# Shaping a nanobody against a bacterial endonuclease

The target is a bacterial endonuclease, an enzyme that cuts within nucleic acid strands, or possibly one domain of it. The binding site spans an acidic patch at the start of a helix and a neighboring, largely hydrophobic strand.

Target sequence: MWFCYIVKCSDSSYYVGITKDLESRVSEHNAGYGSAYTAARRPVRLLWYEEHETRSSATKREGQIKRWRRAQKETLIAERSHSPV

Starting nanobody: QVQLVESGGGVVQPGRSLRLSCAASGSNFYISRMGWYRQAPGKQRELVASIRTSNGKINYADSVKGRFTISRDNSKNTMYLQMNSLKPEDTAVYYCYARALVPNSRGIFEFEDYWGQGTQVTVSS

Predicted structure:
């Protein structure tokens, strides 16, 4: 199982990534070992994730979302928060 | 939010076996690890066994290694503890534990700990 995810950084910017382990990856970001971008913008908070069976699928999704404008990312995050039970 | 329901506890003679089950239910959650803890009267709650979802890594307390087996059925969100060669020292309340990613009221995902109500295991002659 792979995840594509979005964190919100301390400066309100978004960081998009993939991982096999959401808990350890978010912890790495907040410890300053995740990326240079997020290390300078801690704390980060997880706003969205999506399950993918393969790394390839998660990577493709990551690339797609990274190219989006802020408003498109926010729409995606908001739809996840209002998902029906 | 996540609800944990244990079953399978009871009273058994030394050397016998029991199988505990824990079913996780709820909506919009991801369990990063599950485990069993136990608490005997007058003692602190202790880890018995745990399993990490991402890589299947299992940890056992030294006192149960070789006798207890933790397993997980991902299709049912259910965890099991097979307890073989039970000893009087295994007498305790056994608690299901899960660490899960859940959204809060503002839609931020956070890892939270969840506990079942516990099931009594008594090993006596």
């Amino acid at each position: 199982m792979w995840f594509c995810y979005i964190v919100k950084c301390s400066d309100s910017s978004y960081y998009v990534g993939i991982t096999k382990d959401l808990e350890s990856r978010v912890s790495e970001h907040n410890a300053g070992y995740g990326s240079a971008y997020t290390a300078a913008r801690r704390p980060v908070r997880l706003l969205w994730y999506e399950e993918h069976e393969t790394r390839s699928s998660a990577t493709k999704r990551e690339g797609q979302i990274k190219r989006w404008r802020r408003a498109q990312k926010e729409t995606l995050i908001a739809e996840r928060s209002h998902s029906p039970v | 939010q996540v609800q944990l329901v244990e079953s399978g506890g009871g009273v058994v003679q030394p050397g016998r076996s029991l199988r505990l089950s824990c079913a996780a239910s709820g909506s919009n959650f991801y369990i990063s690890r599950m485990g069993w803890y136990r608490q005997a009267p007058g003692k602190q709650r202790e880890l018995v066994a745990s399993i990490r979802t991402s890589n299947g890594k299992i940890n056992y307390a030294d006192s149960v290694k070789g006798r207890f087996t933790i397993s997980r059925d991902n299709s049912k969100n259910t965890m099991y503890l097979q307890m073989n060669s039970l000893k009087p020292e295994d007498t305790a309340v056994y608690y299901c534990y899960a660490r899960a990613l859940v959204p809060n009221s503002r839609g931020i995902f956070e890892f939270e700990d969840y506990w079942g109500q516990g099931t009594q295991v008594t090993v006596s002659s």

Residues are numbered sequentially along each chain, not by an antibody scheme. Every structure here is a model, and every verdict on binding comes from computation rather than experiment.

The nanobody starts with all three binding loops engaged. CDR1 touches target F3 and E23, CDR2 meets D21, and CDR3 stretches from L22 and E23 to the strand at R45 through Y49. Each variant is built on the best design so far, called the parent, and compared with it.

## The hydrophobic strand and the acidic patch

The first swap, L101Q, changes a CDR3 leucine that rests against target L46 and Y49. The variant scores far below the parent. It has no reliable bound model, but a polar amide is plausibly a poor match for these greasy neighbors.

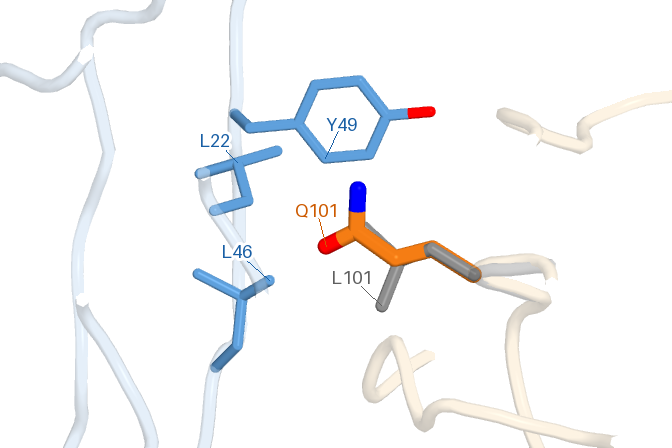
L101Q laid onto the parent's pose, with the old side chain in gray, the new one in orange and target L22, L46 and Y49 in blue. Only one of the repeated predictions is pictured each time, with dashes for its possible hydrogen bonds; the text goes by what most predictions agree on, which may be fewer bonds.

In CDR1, S32Y replaces a serine that sits against target E23 and hydrogen-bonds to it. Computed binding drops sharply. No convincing complex emerges, perhaps because a tyrosine ring cannot fit where the small hydroxyl did.

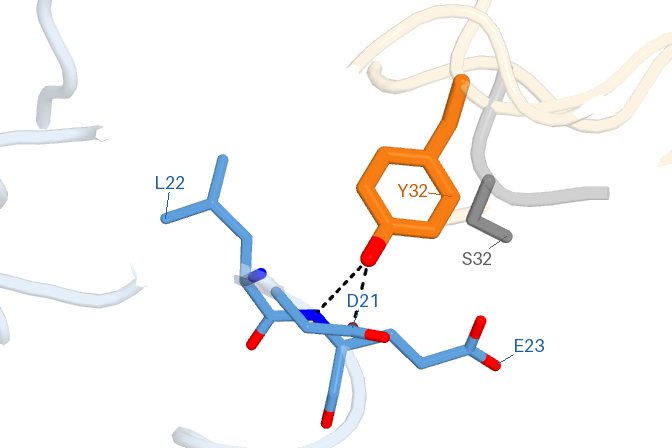
S32Y beside target D21, L22 and E23.

Next come R52S, R99H and F111Y together. The two arginines form salt bridges with target D21 and E23, respectively, while the phenylalanine lies against L22 and E23. This is a much poorer predicted binder, and its placement is uncertain. Losing two positive charges opposite an acidic patch is a likely cost, though no swap is isolated.

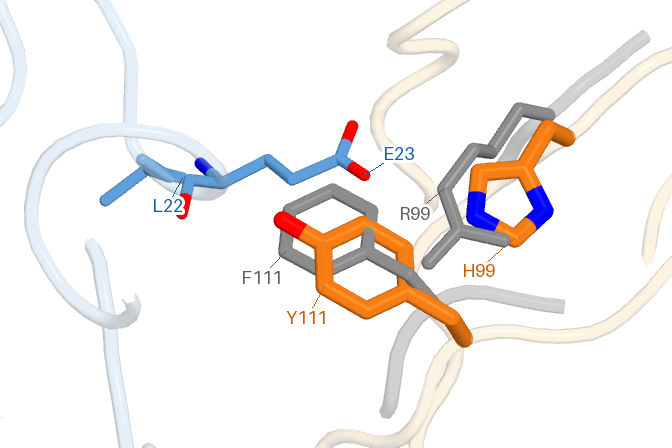
F111Y and R99H near target L22 and E23.

## Along the CDR3 loop

I108E puts a glutamate in place of an isoleucine that touches target R45. The variant scores above the parent and replaces it. E108 keeps the R45 contact and also reaches L47, while binder F109 loses contact with target W48. A negative charge probably complements the arginine better than a hydrocarbon does.

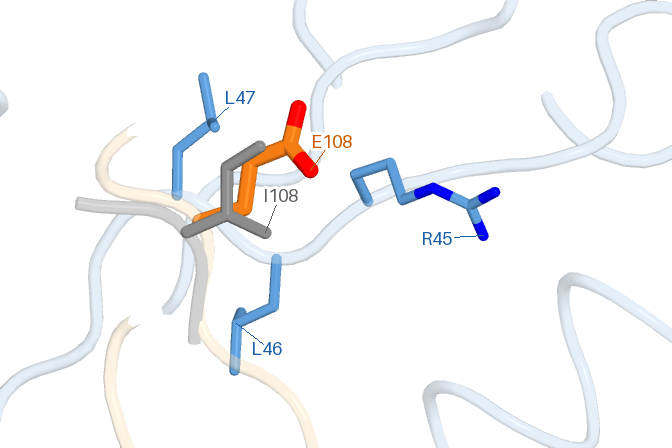
I108E with target R45, L46 and L47.

V102K changes a valine that has no lasting contact with the target. Computed binding goes up, so K102 joins E108 in the parent. The lysine finds no steady partner either, but binder F29 now touches target V85, and binder Y30 gains contact with L22 and a backbone hydrogen bond to Y49. The benefit may be indirect, since nothing at position 102 explains it.

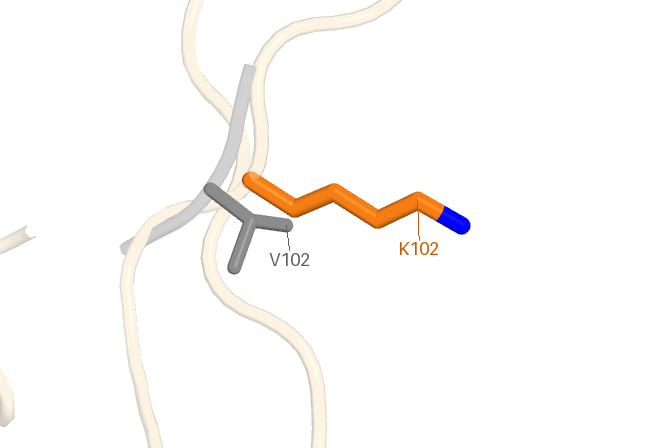
V102K, with no target residue close enough to draw.

## Facing D21, E23 and Y49

S54D, L101N and F109L arrive together. In the parent, S54 hydrogen-bonds to target D21, L101 leans on L46 and Y49, and F109 contacts L46, L47, Y49 and R80. The result is a large predicted loss. L109 retains those partners and N101 trades its packing for a hydrogen bond to Y49, while D54 sets one negative charge beside another at D21. That repulsion may contribute, but the three effects cannot be separated.

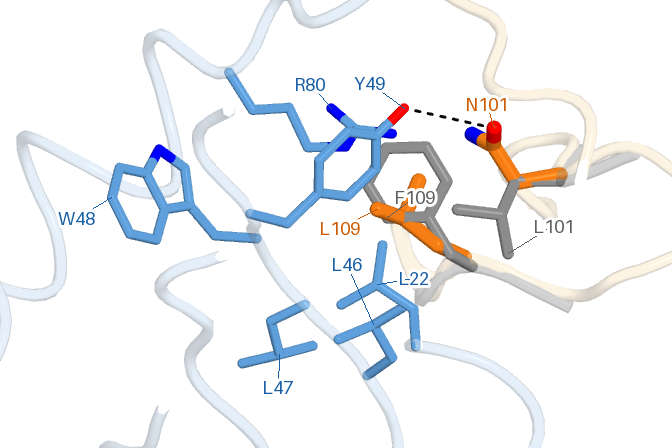
F109L and L101N among target L22, L46 through Y49, and R80.

L101Y places an aromatic ring where leucine meets target L46 and Y49. The swap is expected to hurt badly. With no dependable pose to inspect, excess bulk is a reasonable guess at the cause.

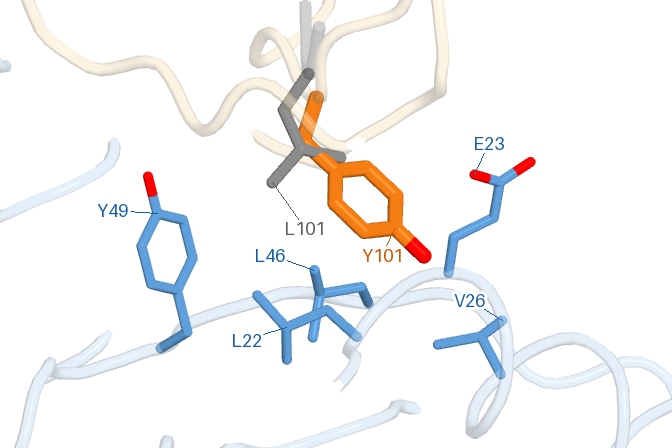
L101Y near target L22, V26, L46 and Y49.

S32T adds a methyl group to the serine that hydrogen-bonds to target E23. The variant scores far below the parent and cannot be placed with confidence. Threonine still offers a hydroxyl, so this result and S32Y both suggest a tight space.

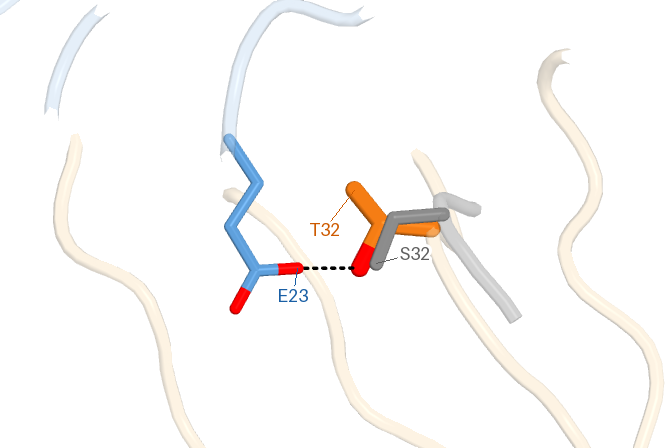
S32T next to target E23.

L101K, F109Y and F111V alter three hydrophobic CDR3 residues, the first two lying on the target strand and the third on L22 and E23. Computed binding falls steeply, leaving no trustworthy arrangement. An added charge, an added hydroxyl and a lost ring could each disturb this nonpolar surface.

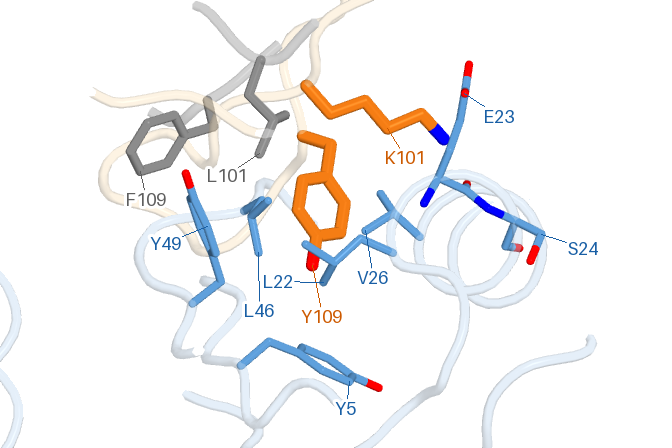
F109Y and L101K laid onto the parent's pose, near target L22, E23, L46 and Y49.

With L101W, the leucine against target L46 and Y49 becomes tryptophan. This is a far poorer predicted binder, without a well-defined complex. Taken with the tyrosine result, it implies that hydrophobic character cannot make up for too much size here.

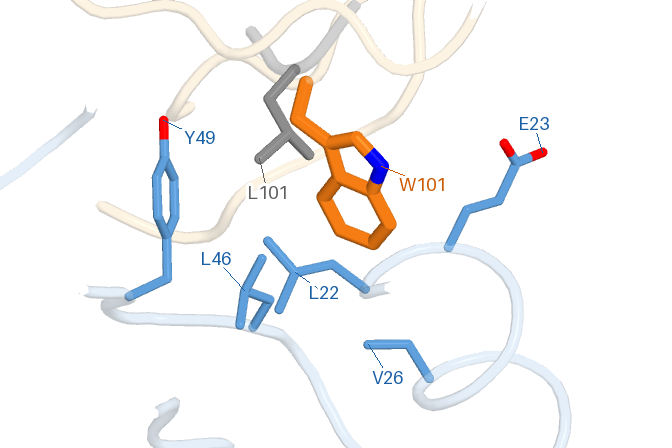
L101W alongside target L22, V26, L46 and Y49.

In CDR2, S54Q lengthens the residue that touches and hydrogen-bonds to target D21. The predicted loss is large, and the binding geometry is unresolved. Glutamine can also donate hydrogen bonds, but it may be too long for such a close approach.

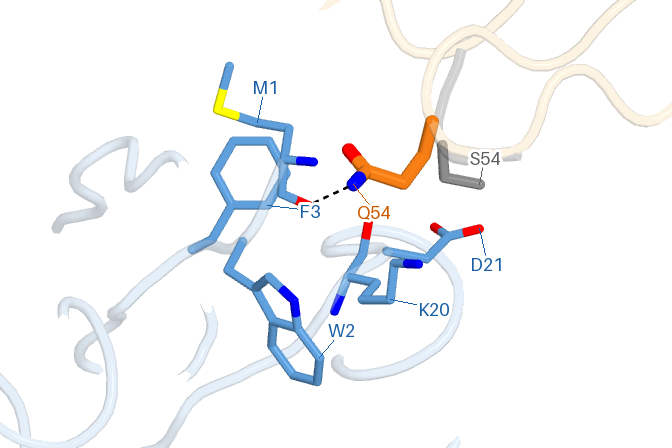
S54Q near target F3, K20 and D21.

## The strand and its borders

F109K replaces the ring that contacts target L46, L47, Y49 and R80, at a position whose backbone pairs with that of L46. Computed binding goes down sharply. Lysine preserves the pairing and the strand contacts, even adding a hydrogen bond to the L47 backbone, but it loses R80. CDR1 also gives up its V85 contact and its hydrogen bond to Y49. A flat ring likely covers this surface better, and a positive charge may be unwelcome near R80.

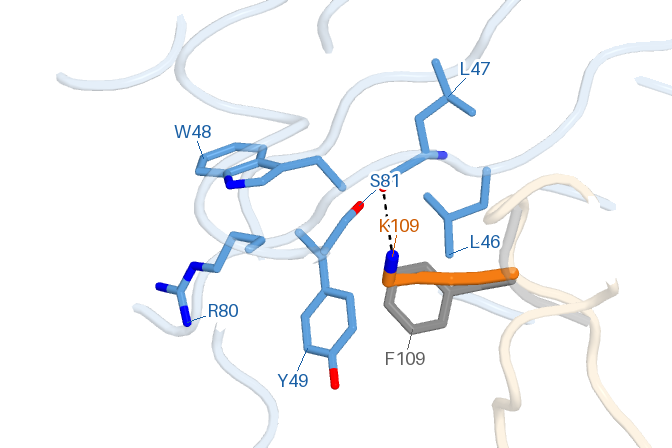
F109K with target L46 through Y49, R80 and S81.

Another variant combines N28I, R99N and G107M. Binder N28 grazes target Y49, R99 forms a salt bridge with E23, and G107 just brushes L46 and L47. The combination scores below the parent. I28 makes a backbone hydrogen bond with target V85, and M107 reaches A78 and H82 and bonds to R80 through its backbone. N99 hardly meets E23, although binder R52 picks up a salt bridge there. Weaker contact from position 99 may outweigh the additions at the rim.

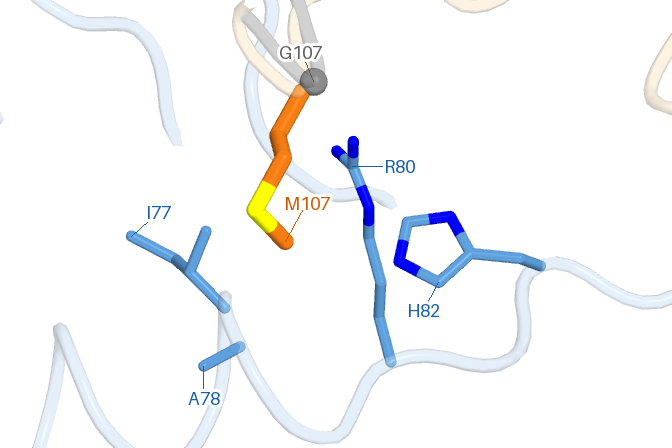
G107M near target I77, A78, R80 and H82.

E108K reverses the charge of a glutamate that, in the current parent, touches target L47 and forms a salt bridge with R45. The variant is a much poorer predicted binder. No reliable pose remains, but repulsion from R45 would fit both this loss and the earlier gain from glutamate.

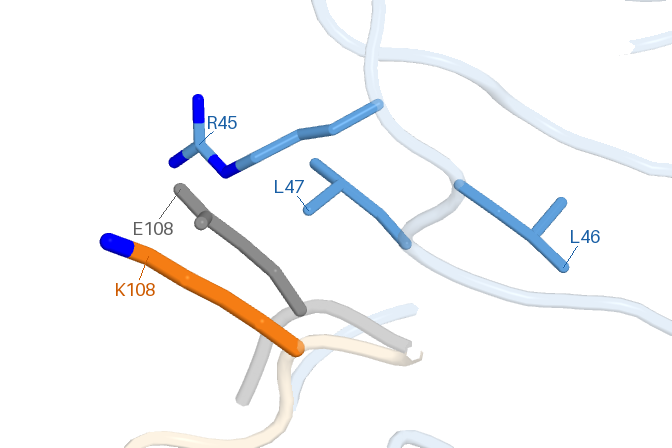
E108K beside target R45, L46 and L47.

N28F, L101A and S105P change a residue that skims target Y49, the leucine on L46 and Y49, and a serine with no steady partner. Computed binding is about unchanged, and the parent stays. F28 only grazes target V85, A101 and P105 make no lasting contact, and the backbone hydrogen bond to Y49 shifts from binder Y30 to F29. Position 101 may tolerate shrinking better than bulk or polarity, though the other swaps could be compensating.

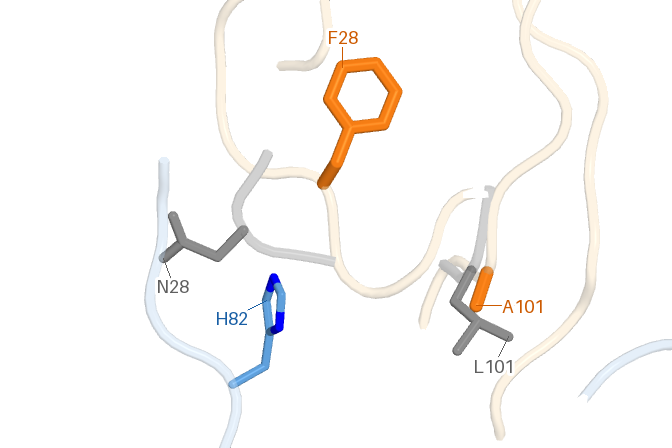
N28F and L101A with target H82, the parent laid onto the variant's pose.

## Around the helix and R80

F29M, G107L and F111Y act on a ring touching target V85, a glycine at the fringe of L46 and L47, and a ring against L22 and E23. Together they are expected to hurt greatly. M29 and L107 make only glancing contacts, while Y111 stays on E23 and hydrogen-bonds to its backbone but leaves L22. Lost hydrophobic packing is a plausible cause, with no single swap clearly responsible.

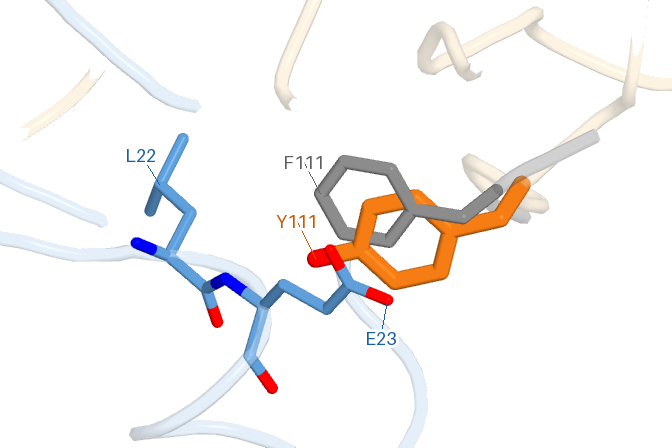
F111Y next to target L22 and E23.

R99Y, P103L and E110V replace the arginine paired with target E23 and two residues with no steady target contact. The variant brings a predicted gain and becomes the parent. Y99 lies against E23, L103 reaches target R80, and V110 remains unengaged. Binder R52 now pairs with E23 and S32 packs against it, while the F29 contact with V85 and the E108 contact with L47 disappear. R52 may satisfy the acid's charge while tyrosine and leucine add packing, but the credit belongs to the group.

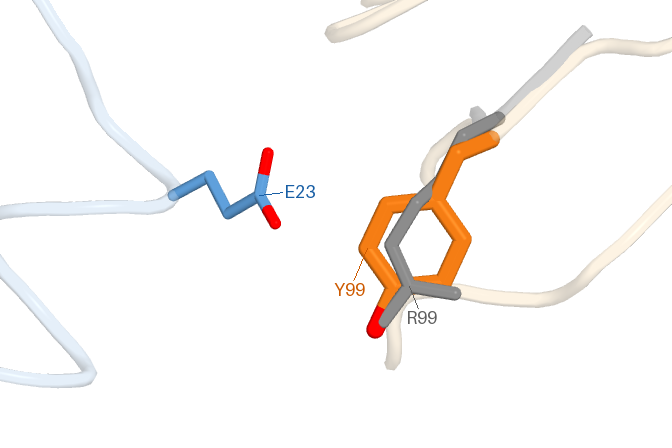
R99Y beside target E23.

## What this target wants

The best design carries I108E, V102K, R99Y, P103L and E110V. It scores far above the starting nanobody, and its interface is predicted with confidence.

Final nanobody: QVQLVESGGGVVQPGRSLRLSCAASGSNFYISRMGWYRQAPGKQRELVASIRTSNGKINYADSVKGRFTISRDNSKNTMYLQMNSLKPEDTAVYYCYAYALKLNSRGEFVFEDYWGQGTQVTVSS

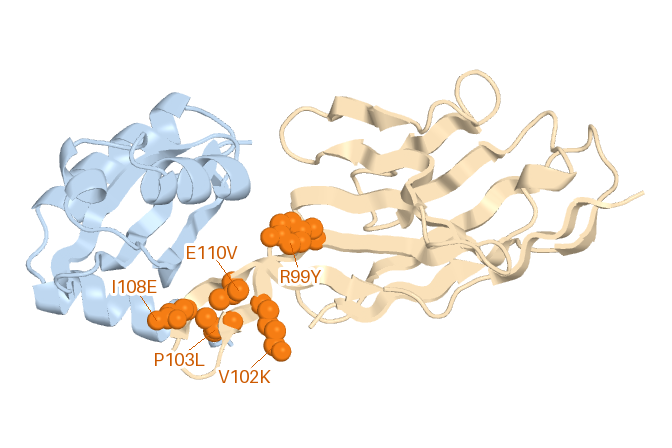
The final complex, with the target in pale blue, the nanobody in pale orange and side chains that differ from the start as orange spheres.

At target D21 and E23, the predictions favor small hydrogen-bonding residues backed by positive charge. Binder S32 and S54 supply the former, and R33 and R52 make the final salt bridges. Position 99 can be tyrosine, at least alongside its companion swaps. Larger residues at 32 or 54 are best avoided, as is, probably, an acid facing D21.

On the strand and L22, the models favor hydrophobic cover from binder Y30, L101, F109 and F111, with F109 also pairing backbone to backbone with target L46. Every variant that replaces either phenylalanine fares poorly, although F111 is never changed alone. At 101, polar and aromatic residues are disfavored, while alanine is tolerated in one combination.

At the edges, predicted binding benefits from glutamate at 108 opposite target R45 and suffers with lysine there. Lysine at 102 is favored for reasons the contacts leave open, and leucine at 103 may add useful packing against target R80.